# Side-chain swaps in a minibinder against a cyanobacterial FHA domain protein

The target was an FHA domain-containing protein from Cyanophyceae.

Target sequence: MITCSICGYDKNPEGTEFCEACGSELQSQTKVPPESQPPIIIQPPQQNPWKTTPAQPLDEPLPITLEQPQPQPFIPPTPPITNTALIAKLIAKQADAPVPEFWLDHSNLIGIFDPDMGPVDIDLEPFVGNETVSRHHAEIYREGGQWKIKDLGSTNGVFIKPAGKTRFNAKITRPETINPGDEIAIAKIRFLFQSP

Starting binder sequence: WNEERQWNAIREFIREMRLSKAEAYVLYYFAKYIETGMLNEYALRYYLRQLSREEFRRMERELERAAREAPPELREIFRRALRRLRRVRGR

Modelled complex:
């Protein structure tokens, strides 16, 4: 029995070229024909995602149920990177929103699906009021250590209600910084901006 | 950083697969999770529950192809996306 050096599975039949558990190439004992030659290279180096953090953690994305949309308890995502200032989300203000929150990457296109351009990052089609949203409506992005939002030429505008204020400002006409506790409105659809 | 080129490449693959809106979003959110560790779980589930069995099979075939034929630096993304797709289908 041959032990796979990548995942540690030890039930591989002798003479087998690939691990039955992970599909990695096994060390051959003899110089069998080196034709189909991917020169197996355990050493190309940085390859060890298979060995040190094999896919076994399966990075179990949460068990996704295929039944009715259920708001599940908030589960802290793995932060994309180490810096907590890169972690932010939009929380929908619509009651029983079909998508109650969106986690933000460093650049997030907001709008409606466009078959010629593909998916957007923050898809507003599931929301009540989506008919007021332009296909490429707005962008939220990280710049200079701040979160900012800009209107990409939308018909119905982008609005900010700063934290602690009771009213939305006039629609934005240039990129604006957003801060935790601000609300944003993409046309008629409102979100709370939250960043730890 | 390489992120802009990867996202352009991922969108291009999605567009070339001529997928439905739901399929496109499921793949896009898998790729975002793989690349960033960030999972937009509610958005993913909204579209995932809309997929037909035929759409699952089509996505699976296209991901198998991408995992073999994409540039080497992108192949692992597509392998991991394929594994995730199969896992959710196994219900």
């Amino acid at each position: 029995m041959i032990t796979c050096s990548i995942c540690g599975y030890d039930k591989n039949p002798e003479g087998t070229e690939f691990c039955e558990a992970c599909g990695s190439e096994l060390q051959s004992q003899t110089k069998v024909p080196p034709e189909s030659q991917p020169p197996i290279i355990i050493q190309p180096p940085q390859q060890n995602p298979w060995k040190t953090t094999p896919a076994q953690p399966l990075d179990e994305p949460l068990p996704i149920t295929l039944e009715q949309p259920q708001p599940q308890p908030f589960i802290p995502p793995t932060p994309p990177i180490t810096n907590t200032a890169l972690i932010a989300k939009l929380i929908a203000k619509q009651a029983d929103a079909p998508v109650p929150e969106f986690w933000l990457d460093h650049s997030n296109l907001i709008g409606i699906f466009d078959p010629d351009m593909g998916p957007v990052d923050i898809d507003l089609e599931p929301f009540v009021g989506n008919e007021t949203v332009s296909r490429h409506h707005a962008e939220i992005y990280r710049e200079g250590g701040q979160w900012k939002i800009k209107d990409l030429g939308s018909t119905n505008g982008v609005f900010i209600k700063p934290a602690g204020k009771t009213r939305f400002n006039a629609k934005i006409t240039r990129p604006e910084t957003i801060n935790p506790g601000d609300e944003i409105a993409i046309a008629k659809i409102r979100f709370l901006f939250q960043s730890p | 950083w390489n992120e802009e080129r990867q996202w352009n490449a991922i969108r291009e693959f999605i567009r070339e697969m001529r997928l439905s809106k739901a399929e496109a979003y499921v793949l896009y959110y898998f790729a975002k999770y793989i690349e960033t560790g960030m999972l937009n779980e509610y958005a993913l589930r909204y579209y995932l529950r809309q997929l037909s069995r035929e759409e699952f099979r089509r996505m699976e075939r296209e991901l198998e192809r991408a995992a073999r034929e994409a540039p080497p630096e992108l192949r692992e993304i597509f392998r991991r996306a394929l594994r995730r797709l199969r896992r959710v289908r196994g219900r």

All structures and outcomes here were predicted by computation, and none was checked by experiment.

## 1. Tyr29→Glu

The swap Tyr29→Glu, in the binder's helix 2, ranked far lower than the starting design. Tyr29 had hydrogen-bonded to the backbone of target Asp121, whereas glutamate made no lasting contact and the binder docked differently. An acid was probably unwelcome beside that aspartate. The starting design remained the template, meaning the best design so far, on which each mutant was built.

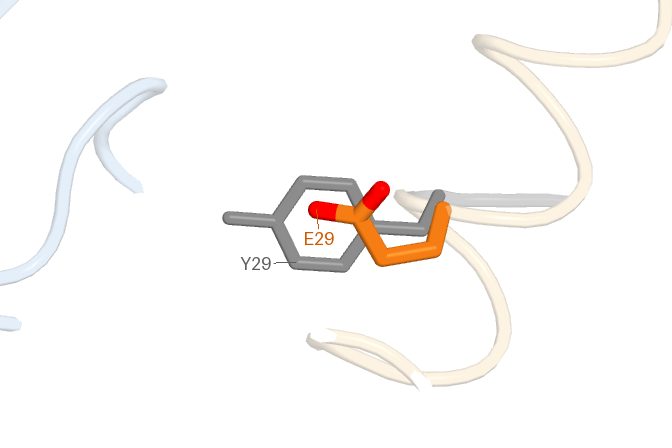
Tyr29→Glu, with the old side chain in gray and the new in orange; target residues, blue in other close-ups, are too distant to appear. Dashes in these pictures mark polar contacts in a single prediction; the description keeps to bonds found in a majority of the models.

## 2. Ala24→Asp

Ala24→Asp, also in helix 2, made predicted binding much weaker. Alanine had rested against target Phe113, but aspartate lay against target Pro119 in an altered binding mode. Burying a charge against these nonpolar rings was likely costly.

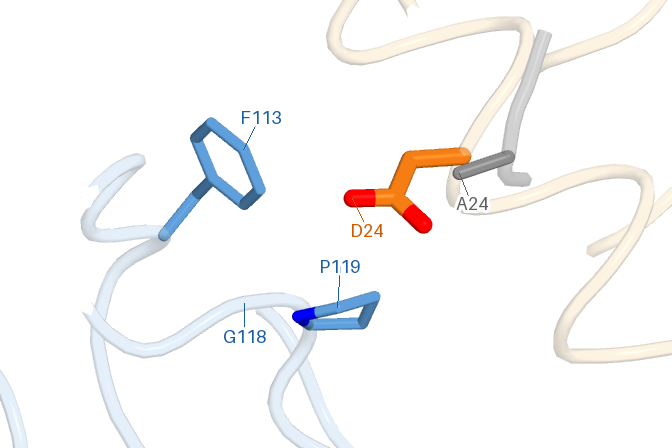
Ala24→Asp beside target Phe113, Gly118 and Pro119.

## 3. Arg91→Ile

With Arg91→Ile at the binder's C-terminus, the mutant ranked lower. The binder sat differently, but neither residue made a persistent contact with the target, so the contacts left the loss unexplained.

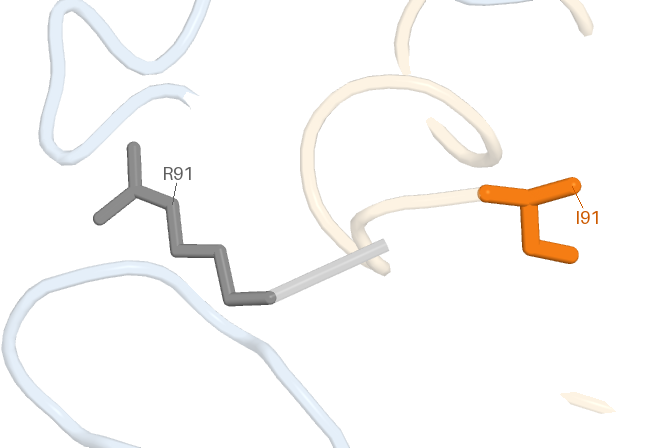
Arg91→Ile, with the old binder overlaid on the new pose.

## 4. Tyr42→Ile

Predicted binding was weaker after Tyr42→Ile in helix 3. Isoleucine lay against target Val99, Pro100 and Glu101, as tyrosine had, but the binder shifted. Its Arg15 reached target Met117 and its Lys21 gained a salt bridge to target Asp123, while its Tyr47 stopped packing against that aspartate. Keeping the same neighbours did not make the two side chains equivalent.

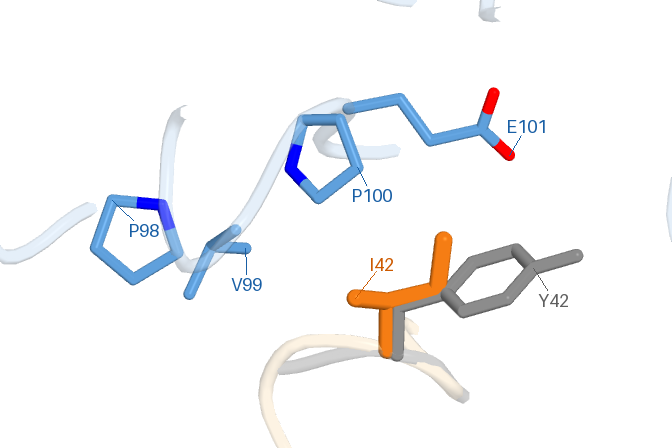
Tyr42→Ile beside target Pro98, Val99, Pro100 and Glu101.

## 5. Met38→Ala

Met38→Ala, in the loop between helices 2 and 3, ranked far below the template. Methionine had covered target Trp103 and Leu104; alanine reached only Trp103, and the binder was repositioned. The long, flexible nonpolar chain appeared to supply packing that a methyl group could not.

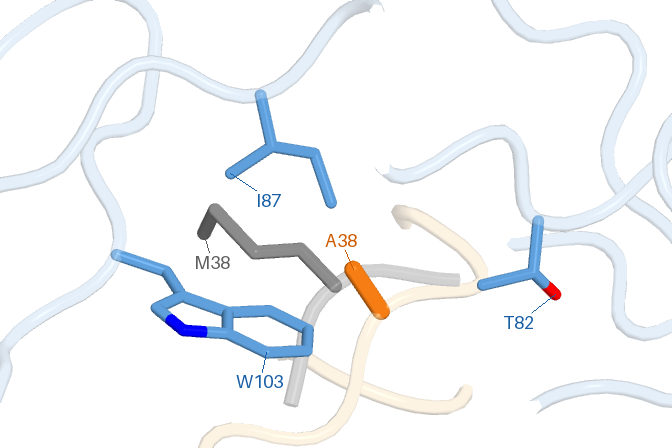
Met38→Ala with target Thr82, Ile87 and Trp103.

## 6. Tyr42→Ala

Predicted binding was stronger after Tyr42→Ala in helix 3, and this mutant became the template. Where tyrosine had touched target Val99, Pro100 and Glu101, alanine touched only Pro100, and the binder docked differently. Since isoleucine had kept all those neighbours and ranked lower, a small side chain may have let the helix settle more comfortably against this stretch of the target.

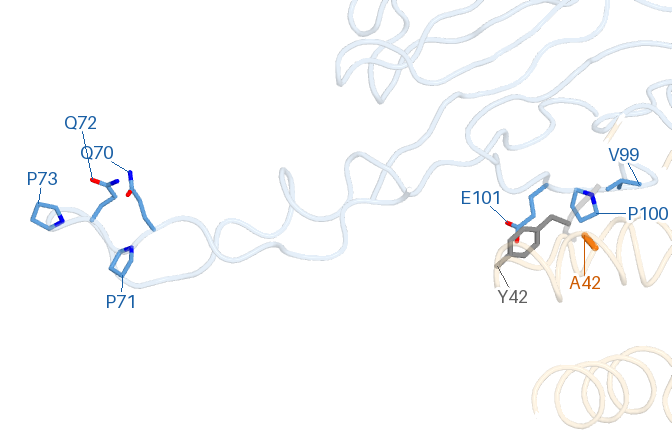
Tyr42→Ala with target Val99, Pro100, Glu101 and the Gln70 to Pro73 segment.

## 7. Val88→Ala

The helix 5 swap Val88→Ala ranked lower than the new template. The binder shifted, but neither valine nor alanine engaged the target consistently, and no direct contact accounted for the result.

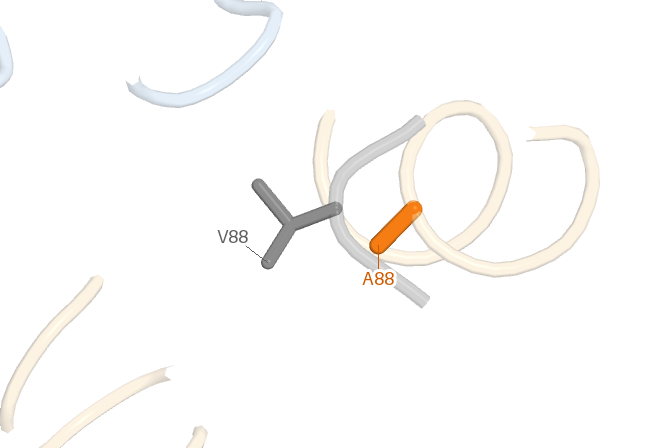
Val88→Ala, with the old binder superimposed on the new pose.

## 8. Glu35→Ile/Phe56→Trp/Arg84→Met/Val88→Ala

The combination Glu35→Ile/Phe56→Trp/Arg84→Met/Val88→Ala ranked higher, and all four swaps joined Ala42 in the template. Position 35 lay in helix 2, position 56 in helix 4, and the others in helix 5. None held a steady target contact before or after, although the binding mode changed.

The gain may have been indirect, perhaps through the packing of the binder's own helices, and no single swap could be credited. Val88→Ala had ranked lower alone, so it was either outweighed or behaved differently in this company.

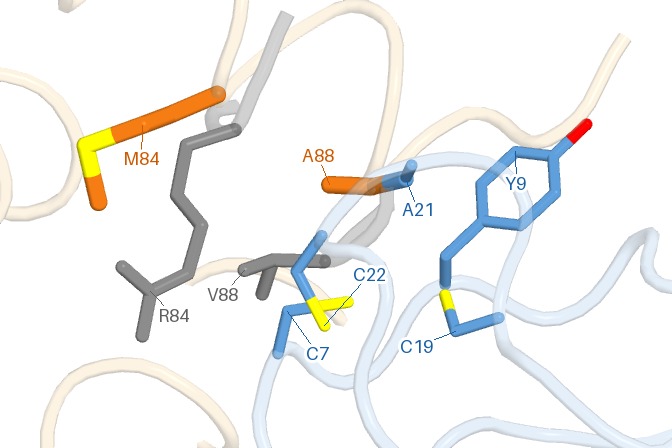
Val88→Ala and Arg84→Met with target Cys7, Tyr9, Cys19, Ala21 and Cys22.

## 9. Phe30→Leu

Phe30→Leu in helix 2 left the ranking essentially unchanged and was not kept. Neither side chain bore on the target, and one hydrophobic residue apparently stood in for the other. A shift took binder Glu3 away from the like charge of target Asp105, without evident benefit.

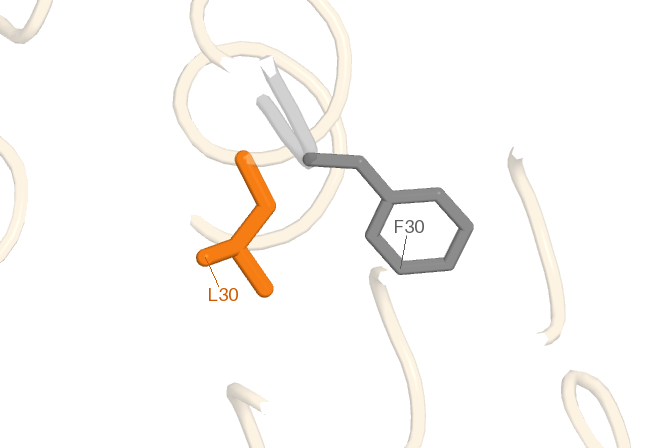
Phe30→Leu, with no target residue near enough to draw.

## 10. Ala9→Leu/Glu12→Ile/Arg61→Lys/Glu69→Leu

Ala9→Leu/Glu12→Ile/Arg61→Lys/Glu69→Leu weakened predicted binding. In helix 1, Ala9 had grazed target Trp50 and Glu12 had grazed target Pro49; in helix 4, Glu69 had brushed target Asn48 and Trp50. These light contacts vanished as the binder took up another position, while residue 61 had no steady partner in either form. Disturbance around target Trp50 was a plausible cause, though the swaps were not separated.

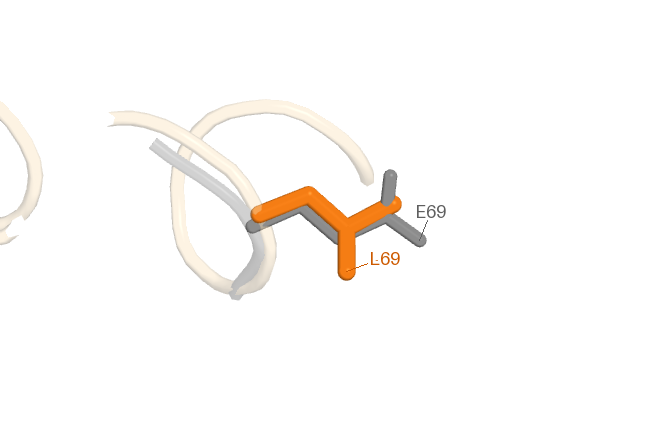
Glu69→Leu, with the old binder overlaid on the new pose.

## 11. Lys32→Arg/Leu39→Met/Ala43→Leu/Arg87→Tyr

The mutant Lys32→Arg/Leu39→Met/Ala43→Leu/Arg87→Tyr ranked far lower. Lys32 in helix 2 had formed salt bridges with target Asp105 and Asp121, but in the rearranged complex arginine, despite its equal charge, hydrogen-bonded to the backbone of target Trp103 instead. Ala43 in helix 3 had fitted against target Phe102, whereas leucine lay on target Val99, Asp123 and Pro126.

Loop residue 39 traded a faint touch on target Trp103 for packing against Trp50, and Tyr87 in helix 5 skimmed target Gln68 and Pro69. Either the lost salt bridges or the added bulk at position 43 could have contributed.

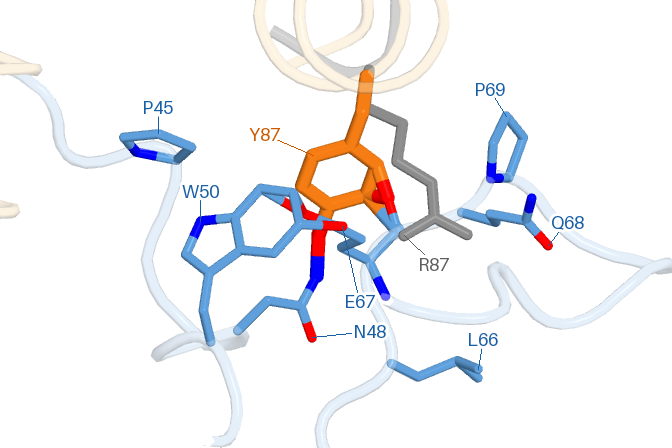
Arg87→Tyr with target residues including Trp50, Gln68 and Pro69.

## 12. Lys32→Asn/Met38→Arg/Tyr46→Val/Phe78→Trp

Predicted binding was much weaker with Lys32→Asn/Met38→Arg/Tyr46→Val/Phe78→Trp. The short, neutral Asn32 lost the salt bridges to target Asp105 and Asp121. Arg38 paired with that Asp105 but gave up methionine's packing along target Trp103 to Asp105. In helix 3, Tyr46 had covered target Pro98, Val99 and Pro126, and valine scarcely reached the first two. In helix 5, tryptophan failed to keep Phe78's contact with target Trp50.

Elsewhere, binder Asn40 and Tyr47 gained hydrogen bonds and Tyr25 lost one. New polar contacts apparently could not repay so much lost packing, though no one swap could be blamed.

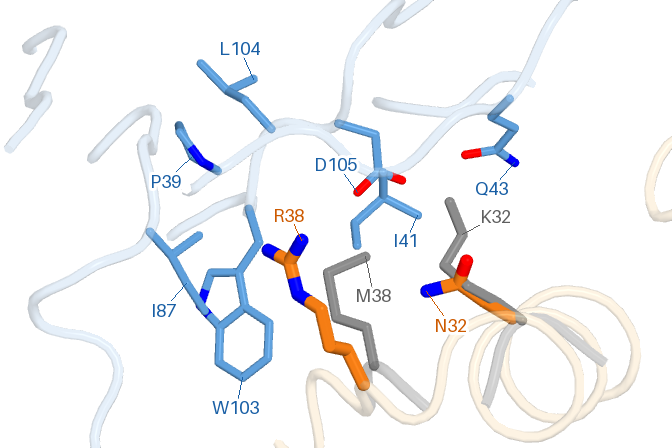
Met38→Arg and Lys32→Asn with target residues including Trp103, Leu104 and Asp105.

## 13. Glu76→Ile

Glu76→Ile in helix 5 ranked about level with the template, which was retained. Glutamate had no regular partner, and isoleucine only brushed target Ile6 and Ser24. Binder Arg11 gained a hydrogen bond to the backbone of target Met117, while binder Glu16 left target Pro49, and binder Pro71 and Phe78 left target Trp50. The changes may have offset one another, or those contacts may have mattered little.

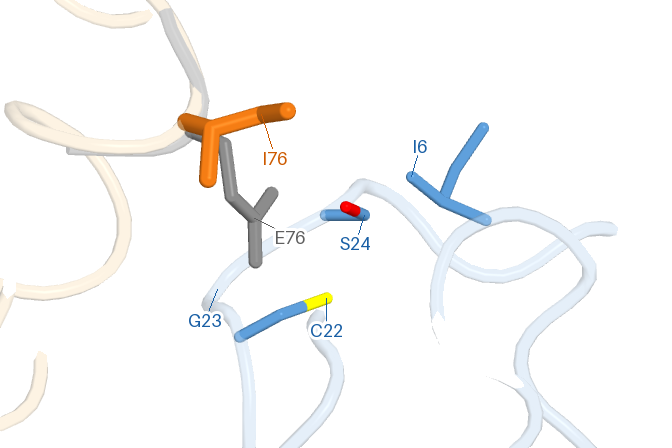
Glu76→Ile near target Ile6, Cys22, Gly23 and Ser24.

## 14. Lys21→Glu

The charge reversal Lys21→Glu in helix 2 ranked far lower. Lysine had laid its chain against target Phe113 and formed salt bridges with target Asp123 and Glu125. The mutant could not be placed reliably on the target, so its contacts were unknown, but repulsion from those two acids was the likely explanation.

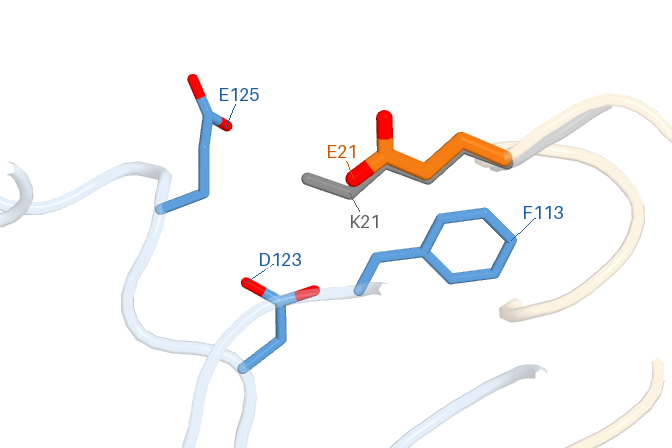
Lys21→Glu, laid onto the template's pose, beside target Phe113, Asp123 and Glu125.

## 15. Tyr25→Trp/Glu41→Asp/Arg58→Glu/Glu76→Arg

Tyr25→Trp/Glu41→Asp/Arg58→Glu/Glu76→Arg gave much weaker predicted binding. Tyr25 in helix 2 had packed against target Phe113, Pro119 and Asp123 while hydrogen-bonding to Asp123 and the target's Val120 backbone. Tryptophan, larger and lacking the hydroxyl, kept the packing but lost the bonds, and the docking changed.

Positions 41 and 58, in helices 3 and 4, made no lasting target contact, and Arg76 merely grazed target Glu67. The swap at position 25 was thus the likeliest cause, although it was not tested alone.

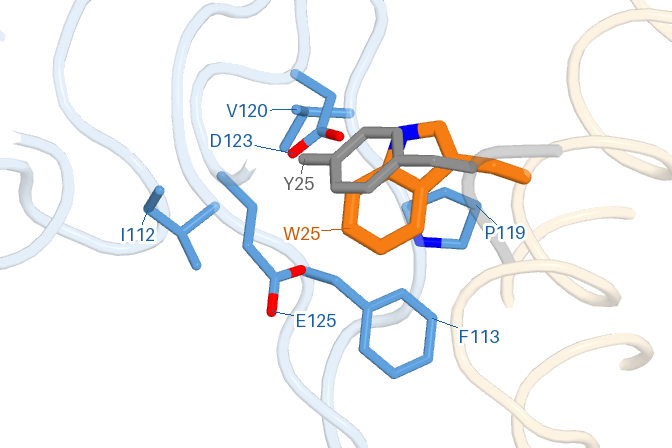
Tyr25→Trp among target residues including Phe113, Pro119, Val120 and Asp123.

## 16. Ser52→Gly

Predicted binding hardly changed with the loop swap Ser52→Gly, and the template stood. Neither residue engaged the target. A shift parted binder Glu16 from target Pro49 and binder Ala24 from target Phe113, suggesting that the damage from Ala24→Asp owed more to the added acid than to the lost contact.

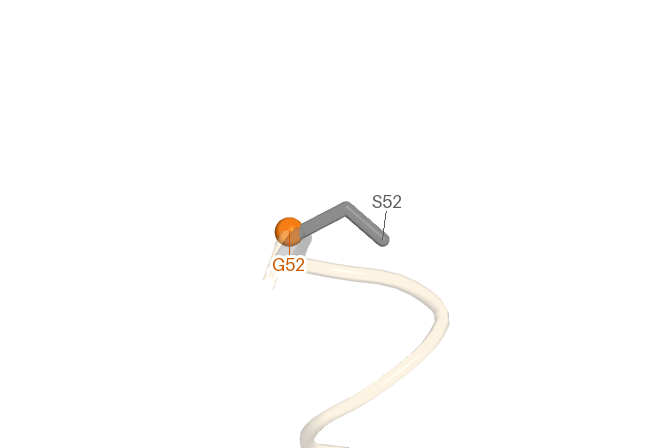
Ser52→Gly, with the old binder superimposed on the new pose.

## 17. Arg89→Lys

Arg89→Lys in helix 5 ranked about the same as the template and was not adopted. The binder shifted, but the swap preserved a positive charge at a position with no steady target partner.

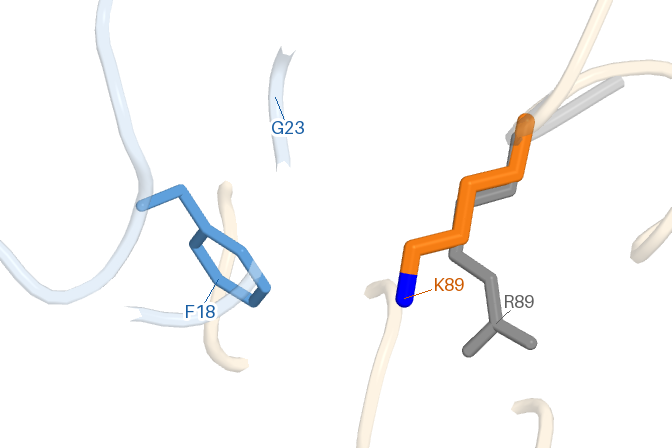
Arg89→Lys with target Phe18 and Gly23.

## The final design and what the target wanted

The best design was mutant 8, which carried Glu35→Ile/Tyr42→Ala/Phe56→Trp/Arg84→Met/Val88→Ala. It ranked higher than the start, and its interface was predicted with confidence.

Final sequence: WNEERQWNAIREFIREMRLSKAEAYVLYYFAKYIITGMLNEAALRYYLRQLSREEWRRMERELERAAREAPPELREIFRRALRMLRRARGR

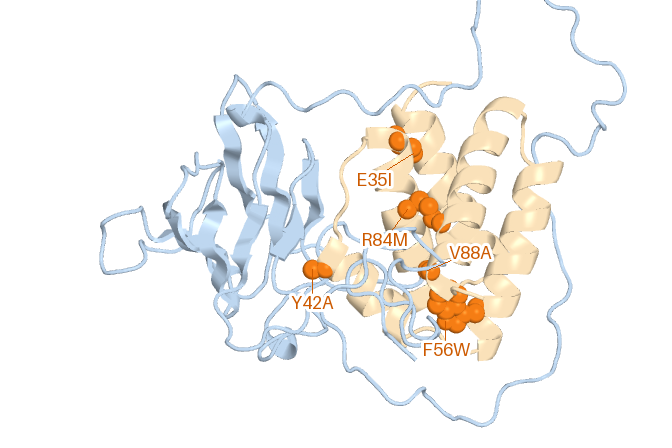
The final complex, with the target in pale blue, the binder in pale orange and side chains that differ from the start as orange spheres.

The predictions favored a helix 2 matched to the target's acidic loops, with binder Lys21 facing target Asp123 and Glu125, and binder Lys32 facing target Asp105 and Asp121. Between the lysines, Tyr25, Tyr28 and Tyr29 supplied hydrogen bonds, and the first two also packed against target Pro119.

Beyond that helix, they favored a long nonpolar side chain at binder position 38, along target Trp103 and Leu104, and a small one at 42, against target Pro100. Binder Asn40 bonded to the target's Trp103 backbone, though it was never varied. Support for a small residue at 43 and an aromatic one at 46 came only from combined swaps. Binder Phe13, Ala66, Ala70, Pro71, Leu74 and Phe78 formed a nonpolar cradle for target Trp50, part of which could loosen without evident cost.

The changes to avoid were acids at binder positions 21, 24 and 29, truncation of Met38, isoleucine at 42 and, less certainly, loss of the Tyr25 hydroxyl or the Lys32 salt bridges.